Scientist: The target is the protein with UniProt accession Q9YH85: ASCIVSGYGHYLTFDGFSFDFQSSCALVLCTTIHGACERSDTFPTFTVTVTAKNEDRDTSLACVVKQVEVEVFNYYIVIHRAYKYTVMINNERLYLPLKLGQGKVNIFAFGFHIVVETDFGLKVVYDWKTFLSVTIPRSFQNLTYGLCGRYNGNPDDDLVAAGGTPRFGVTDFVQSWAKRDTFCR

The starting design is an antibody Fv: VH: QVQLVQSGAEVKKPGSSVKVSCKASGYTFWSYFMSWVRQAPGQGLEWIGGINPELGYTNYNAKFQGRVTITVDKSTTTAYMELSSLRSEDTAVYFCAREPGRFGPLGMDVWGQGTTVTVSS VL: DIQMTQSPSSLSASVGDRVTITCKASQSIDSWLAWYQQKPGKAPKFLIYAASSLQSGVPDRFSGSGSGTDFTLTISSLQPEDFATYFCQQLYDNPYTFGQGTKLEIK

Folding the sequences together gives this model.
């Protein structure tokens, strides 16, 4: 299944629920880590985070994906639109393509997109502008949280806040998944 | 052997559309970005757009946005480029060309033979 | 759009000459530049990728250099089969723009 972020803050969850929200916060799209007691002994753990900003073009409604972060295995991968065809890996800037951990993570360009692939089937696709896609295999059903929802075939429970409570209202849901930043909205 | 074989020459009237095909063989079709490039008589090369066949995502030169549609057919490993609302300045040779994907933006290593499209009244 | 400007537009040279063609980008494209050779009535032929890397099968008399905005294609000892039009192309950002071409003719 795929979760999509597109222009003007449009989100589509794994289960097909869509919503719009514009925020400059770093937001958790998809994570297998939820709460202090969450266990993942049988599955790889990962977190995908998106940061958007308003484009200095036209209206306050224009949003771009500024940055994508992928935390997986022992790698902290940062993809920033200002540094095309490079990524930061554990605070070191490297040119594409990259093969990490003997193929556990592959990072490469394909046309106008950067692709991060893992050996367990996580795929992150970003066009350096407005489009971001996160794809995970069926084995992660019921194992994920974040703005991309629960991946359980039920869009009604996709709006689970970071504290684990179901939520009404898109704003509270989105802001509960903000990673950090004392001044973002 | 890697090949891109394009459809034959077309003569069209202004205002009509043309659809050029590009049949790929000899390689893993989904591992390469497919671009369309045109060349007007006596002129240079102009990139029209392209498609990631694995993901189905297209990118277009804004000059052609709204008039061009690029697609692929999974079962025949064929790419298509359709250009509508044709004008006399669209007279050109149209090429398909693949770019090695997955390892960076390297350039177009294999080109089709070209398809001449003539737009005249 | 990123503009690619080639110099010269045309030139005449003799077999054995060293030939240099330049390509200038309107903004930095790092090293994401390709060079192509095109003969009349034919599709372009891929020569150089990533500014300086030779494509398989291309003679080593061809070389490329540069990064940022200024790039050079050099043919160290011109051969009869090298008379053609040469294009640079940036692959940094949409659209993938080409230079206007440099026609290399036999003197």
């Amino acid at each position: 299944a795929s979760c999509i972020v597109s222009g003007y803050g449009h989100y589509l969850t794994f289960d097909g629920f869509s919503f719009d929200f514009q925020s400059s916060c770093a937001l958790v799209l998809c994570t297998t880590i939820h709460g202090a007691c969450e266990r993942s002994d049988t599955f790889p753990t990962f977190t995908v985070t998106v940061t958007a900003k308003n484009e200095d073009r036209d209206t306050s409604l224009a949003c771009v994906v500024k940055q994508v972060e992928v935390e997986v295995f022992n790698y902290y991968i940062v993809i920033h639109r200002a540094y095309k065809y490079t990524v930061m890996i554990n605070n070191e800037r490297l040119y594409l393509p990259l093969k990490l951990g003997q193929g556990k993570v592959n990072i490469f360009a394909f046309g106008f997109h950067i692709v991060v692939e893992t050996d367990f089937g996580l795929k992150v696709v970003y066009d350096w502008k407005t489009f971001l896609s996160v794809t995970i295999p069926r084995s992660f059903q019921n194992l994920t949280y974040g703005l991309c929802g629960r991946y359980n075939g039920n869009p009604d429970d996709d709006l689970v806040a970071a504290g684990g409570t179901p939520r009404f209202g898109v704003t509270d849901f989105v802001q509960s998944w903000a990673k950090r930043d004392t001044f973002c909205r | 052997q890697v090949q891109l074989v394009q459809s034959g020459a077309e003569v069209k009237k202004p205002g009509s559309s043309v659809k050029v095909s590009c049949k790929a063989s000899g390689y893993t079709f989904w591992s390469y970005f497919m671009s369309w490039v045109r060349q007007a008589p006596g002129q240079g090369l102009e990139w029209i757009g392209g498609i990631n066949p694995e993901l189905g995502y297209t990118n277009y030169n804004a000059k052609f946005q709204g008039r061009v549609t690029i697609t692929v057919d999974k079962s025949t490993t064929t790419a298509y480029m359709e250009l509508s609302s044709l004008r006399s300045e669209d007279t050109a040779v149209y090429f398909c060309a693949r770019e090695p994907g997955r390892f960076g933006p390297l350039g177009m290593d294999v080109w089709g033979q070209g398809t001449t499209v003539t737009v005249s009244s | 759009d990123i503009q690619m400007t080639q110099s010269p537009s045309s030139l005449s040279a003799s077999v054995g000459d060293r030939v240099t063609i330049t390509c200038k980008a309107s903004q930095s494209i790092d090293s994401w530049l390709a060079w192509y050779q095109q003969k009349p009535g034919k599709a372009p032929k891929f020569l150089i990728y990533a500014a300086s890397s030779l494509q398989s099968g291309v003679p080593d008399r061809f070389s490329g250099s540069g990064s940022g905005t200024d790039f050079t294609l050099t043919i160290s000892s011109l051969q009869p089969e090298d008379f053609a039009t040469y294009f640079c192309q940036q692959l940094y950002d949409n659209p993938y723009t080409f230079g206007q071409g440099t026609k290399l003719e036999i003197k």

How does it sit on the target?

Colleague: All structures and binding outcomes here are computed, not measured. Numbering is sequential along each chain, with HC for heavy and LC for light.

HC Phe33, Trp47, Asn52 and Asn59, with LC Asn94 and Tyr96, surround the target's Phe110–Phe112 stretch. HC Arg102 lies along the strand leading into it, while HC Pro105 and LC Trp32 and Tyr92 meet target Tyr85. Salt bridges link HC Glu54 to target Lys123, HC Arg102 to target Glu117, and LC Asp93 to target Lys84 and Lys129.

Scientist: The first trial combines HC P53E, HC T58R and LC Y92W. Neither HC residue, both in CDR-H2, steadily touches the target, but Tyr92 in CDR-L3 rests against target Lys84 and Tyr85 and hydrogen-bonds to them through its backbone. Is the combination favourable for binding?

Colleague: No, it is predicted to be strongly unfavourable. No reliable bound arrangement emerges, so there are no new contacts to interpret, and no single mutation can be blamed.

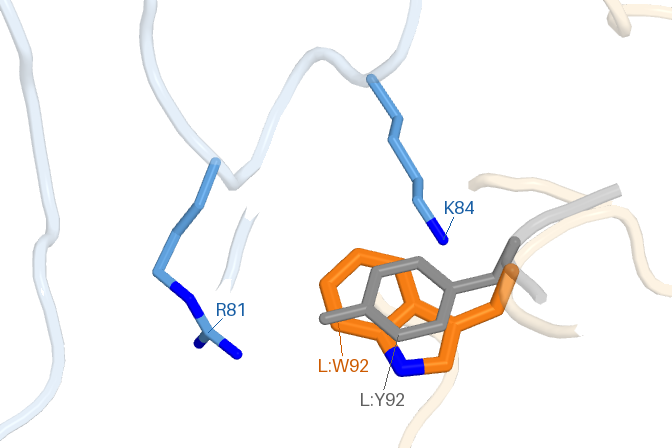
Close-up of LC Y92W with target Arg81 and Lys84, showing the old side chain in gray, the new in orange and target residues in blue. In every panel, a dashed line is a polar contact in that particular model; the discussion ignores those that don't recur across predictions.

Scientist: HC Tyr57 in CDR-H2 lies against target His113 and Phe131. Does HC Y57H together with HC T58R disrupt association?

Colleague: Yes, predicted association is severely disrupted, and the placement is uncertain. Histidine may cover that patch poorly, but its effect cannot be separated from the arginine's.

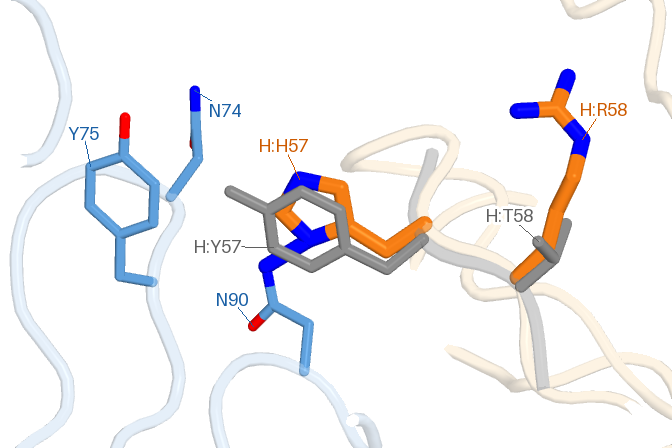
Close-up of HC Y57H and HC T58R with target Asn74, Tyr75 and Asn90.

Scientist: HC Pro105 in CDR-H3 touches target Tyr85. With HC P105S and HC T58R, does the variant bind less or more avidly than the running best?

Colleague: Far less avidly, by prediction, with no dependable pose. Serine could loosen the loop. HC T58R is also suspect, being common to all three variants, though it never appears alone.

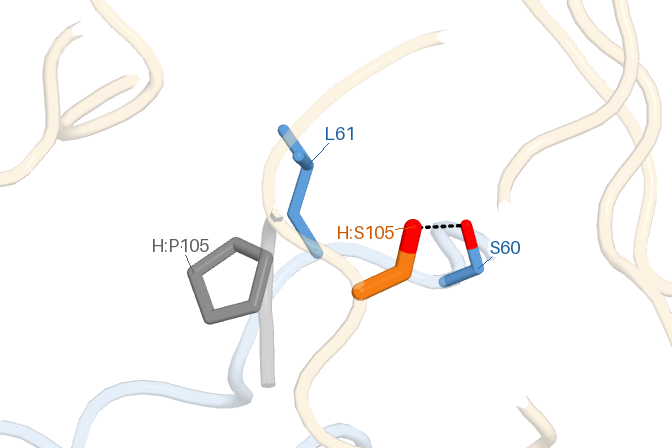
Close-up of HC P105S with target Ser60 and Leu61.

Scientist: HC Phe103 in CDR-H3 only grazes target Pro97 and Ala109. Does HC F103E gain or lose affinity?

Colleague: It loses a great deal of predicted affinity, and no settled complex appears. Such light contacts hardly explain that, though a charge beside these nonpolar residues may be costly.

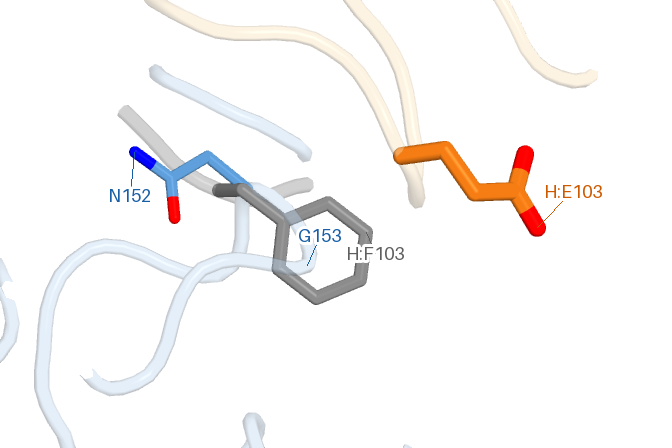
Close-up of HC F103E with target Asn152 and Gly153.

Scientist: HC Asn52 in CDR-H2 sits against target Phe110. Is HC N52I, paired with HC F103I, likely to make the binder stickier?

Colleague: Yes, it is predicted to be stickier, and both mutations enter the running best. HC Ile52 touches target Phe110 and His113, while HC Ile103 still just brushes target Pro97 and Ala109. Hydrogen bonds appear between HC Tyr57 and target Ser133, and between the LC Leu91 backbone and target Tyr85. Isoleucine plausibly suits the rings beside position 52, but the credit belongs to the pair.

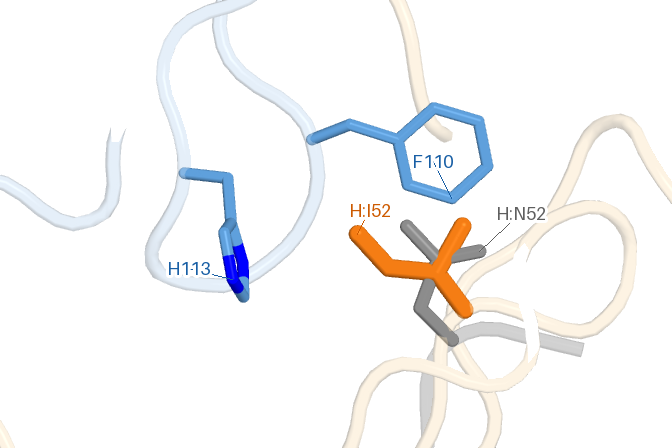
Close-up of HC N52I with target Phe110 and His113.

Scientist: LC Asn94 in CDR-L3 contacts target Phe112. Is LC N94M a favourable change?

Colleague: No, the prediction is unfavourable. Methionine keeps that contact, but HC Arg102 loses its packing against target Phe110, and HC Glu54 approaches the like-charged target Glu117. The longer side chain may shift the fit.

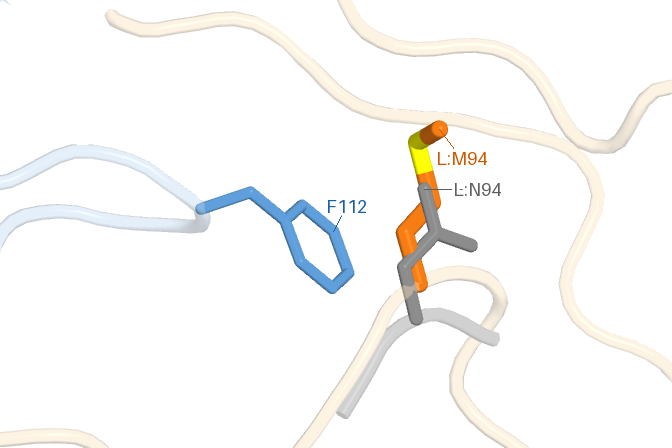
Close-up of LC N94M with target Phe112.

Scientist: HC Gly104 in CDR-H3 scarcely reaches target Ala109. Does HC G104K disrupt association?

Colleague: No, modelled association is promoted, and the mutation is carried forward. The lysine only skims target Leu96, Pro97 and Ala109. However, HC Ile103 now presses against target Pro97 and forms a backbone-to-backbone hydrogen bond with target Ala109, and LC Trp32 picks up target Tyr95. The benefit may come from a better-seated loop.

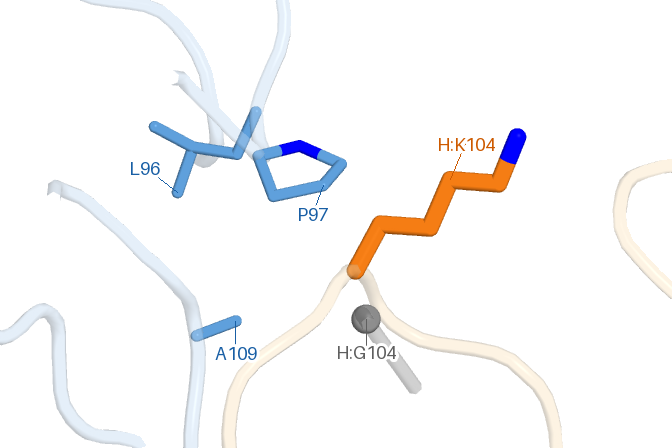
Close-up of HC G104K with target Leu96, Pro97 and Ala109.

Scientist: In that loop, HC Arg102 lies against target Phe108 and Phe110, pairs backbones with Ala109 and bridges to Glu117. Does HC R102E bind less or more avidly?

Colleague: It is expected to bind far less avidly, and has no trustworthy placement. Reversing the charge probably turns attraction to target Glu117 into repulsion.

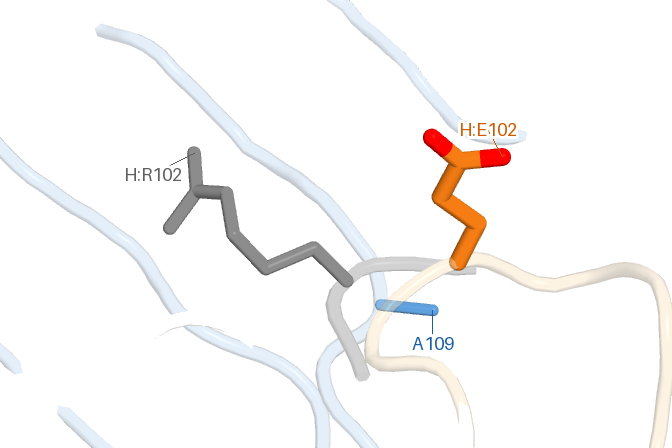
Close-up of HC R102E with target Ala109.

Scientist: LC Trp32 in CDR-L1 spans target Tyr85 and Tyr95. Does LC W32Q gain or lose affinity?

Colleague: It loses predicted affinity. Glutamine touches and hydrogen-bonds to target Tyr85 but gives up Tyr95. Despite some new packing elsewhere, the HC Arg102 salt bridge, the HC Ile103 contact with target Pro97 and the LC Leu91 hydrogen bond disappear. An aromatic ring here may help position both chains.

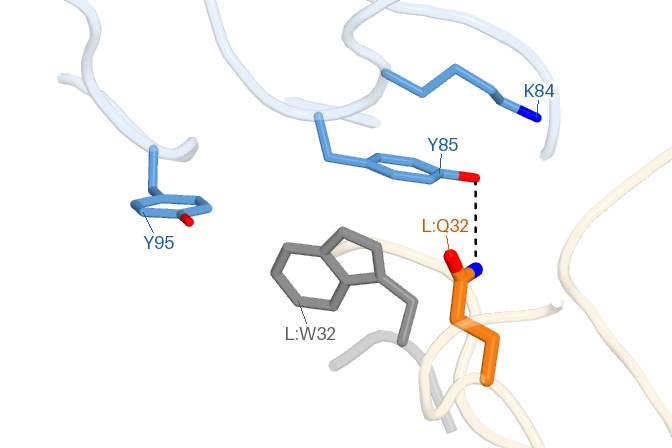
Close-up of LC W32Q with target Lys84, Tyr85 and Tyr95.

Scientist: LC Asp93 in CDR-L3 forms a salt bridge with target Lys84. Is LC D93F likely to make the binder stickier?

Colleague: No, it is predicted to be much less sticky, with no convincing pose. The likely cost is the charge pairing, which phenylalanine cannot supply.

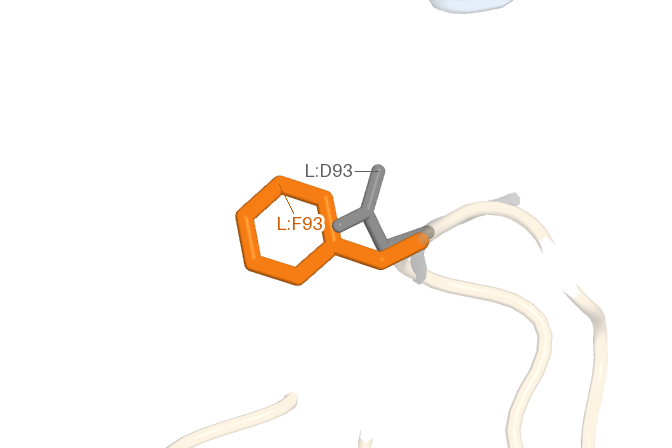
Close-up of LC D93F.

Scientist: Returning to LC Trp32, against target Tyr85 and Tyr95, is LC W32Y favourable?

Colleague: Yes, it is computed to be favourable and joins the running best. Tyrosine keeps only the contact with target Tyr85, and the LC Leu91 hydrogen bond goes. Meanwhile HC Leu55 meets target Lys123, and HC Asn59 hydrogen-bonds to target His113 and the Phe112 backbone. A smaller ring may preserve aromatic packing while letting CDR-H2 settle.

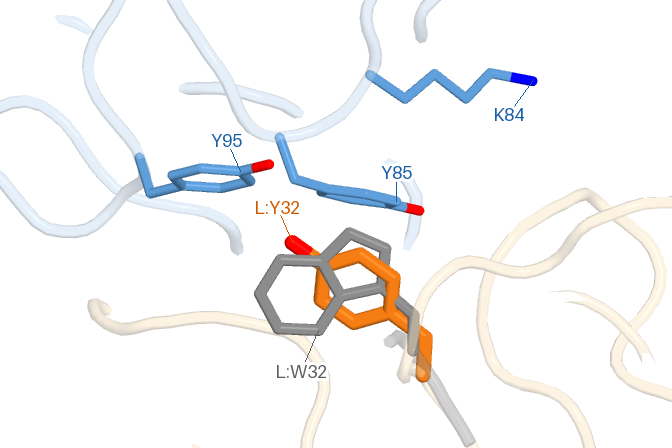
Close-up of LC W32Y with target Lys84, Tyr85 and Tyr95.

Scientist: HC Tyr57 now touches target Val125, Phe131 and Ser133, hydrogen-bonding to that serine. Does HC Y57M disrupt association?

Colleague: No, predicted association is essentially unaffected, so tyrosine stays. Methionine covers target His113, Val125 and Phe131. HC Phe33 gains target Phe112, and HC Glu54 bridges to target Lys123 while nearing Glu117. The HC Asn59 hydrogen bonds and the HC Leu55 contact with target Lys123 go, so gains and losses may cancel.

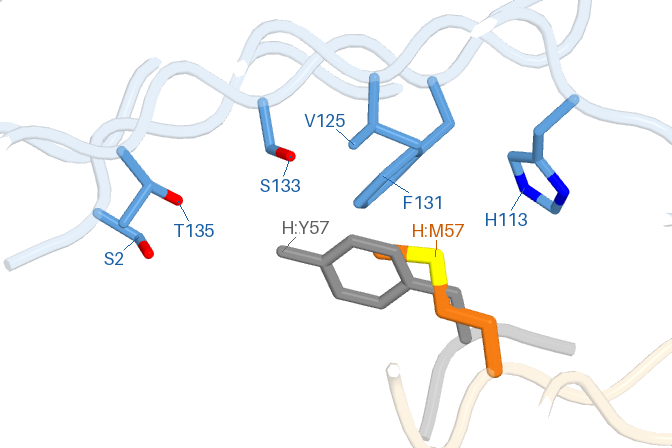
Close-up of HC Y57M with target His113, Val125, Phe131 and Ser133.

Scientist: LC D93Q replaces the aspartate paired with target Lys84. Does this variant bind less or more avidly?

Colleague: Far less avidly in the prediction, which leaves its position unresolved. Since polar glutamine fares poorly just as phenylalanine does, the negative charge probably matters.

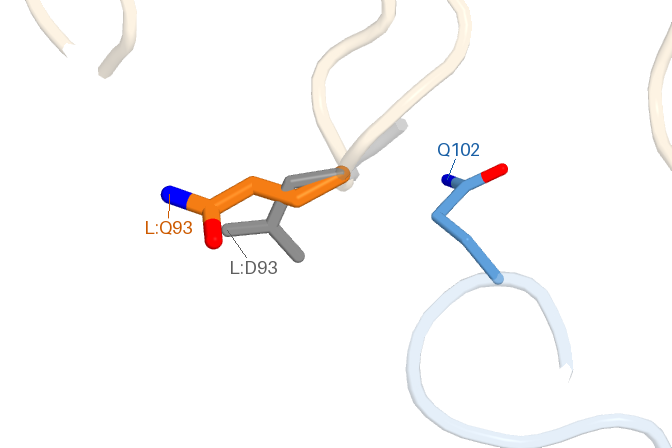
Close-up of LC D93Q with target Gln102.

Scientist: HC Y57L replaces the tyrosine against target Val125, Phe131 and Ser133. Does it gain or lose affinity?

Colleague: Neither; predicted affinity is roughly conserved, and the running best stands. Leucine contacts target His113 and Phe131, HC Phe33 gains target Phe112, and HC Leu55 moves from target Lys123 to Val125. HC Asn59 loses its hydrogen bonds, and HC Glu54 nears target Glu117. Hydrophobic bulk seems sufficient here.

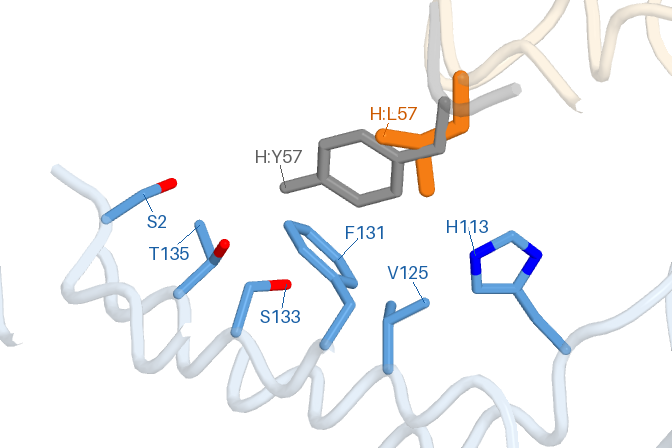
Close-up of HC Y57L with target His113, Val125, Phe131 and Ser133.

Scientist: Which design ranks highest overall?

Colleague: The one carrying HC N52I, HC F103I, HC G104K and LC W32Y, which has a confidently modelled interface and is predicted to bind far better than the start: VH: QVQLVQSGAEVKKPGSSVKVSCKASGYTFWSYFMSWVRQAPGQGLEWIGGIIPELGYTNYNAKFQGRVTITVDKSTTTAYMELSSLRSEDTAVYFCAREPGRIKPLGMDVWGQGTTVTVSS VL: DIQMTQSPSSLSASVGDRVTITCKASQSIDSYLAWYQQKPGKAPKFLIYAASSLQSGVPDRFSGSGSGTDFTLTISSLQPEDFATYFCQQLYDNPYTFGQGTKLEIK

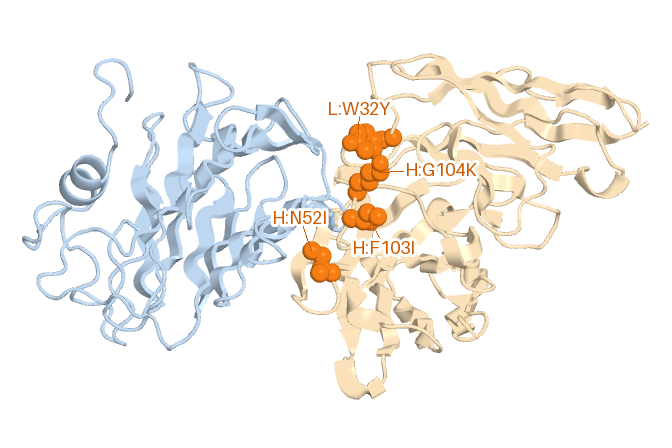
The whole final complex, with the target pale blue, the binder pale orange and side chains that differ from the start as orange spheres.

Scientist: What does this target want from a binder?

Colleague: The predictions favour two charge pairs, HC Arg102 with target Glu117 and LC Asp93 with target Lys84, alongside close packing around target Tyr85, Phe110 and Phe112. They favour isoleucines at HC 52 and 103, judged together, lysine over glycine at HC 104, and an aromatic at LC 32, preferably tyrosine. HC 57 accepts tyrosine, methionine or leucine.

They argue against removing either charge pair, and against glutamate at HC 103, glutamine at LC 32 or methionine at LC 94. The combinations containing HC T58R are also best avoided, though its own effect remains unknown.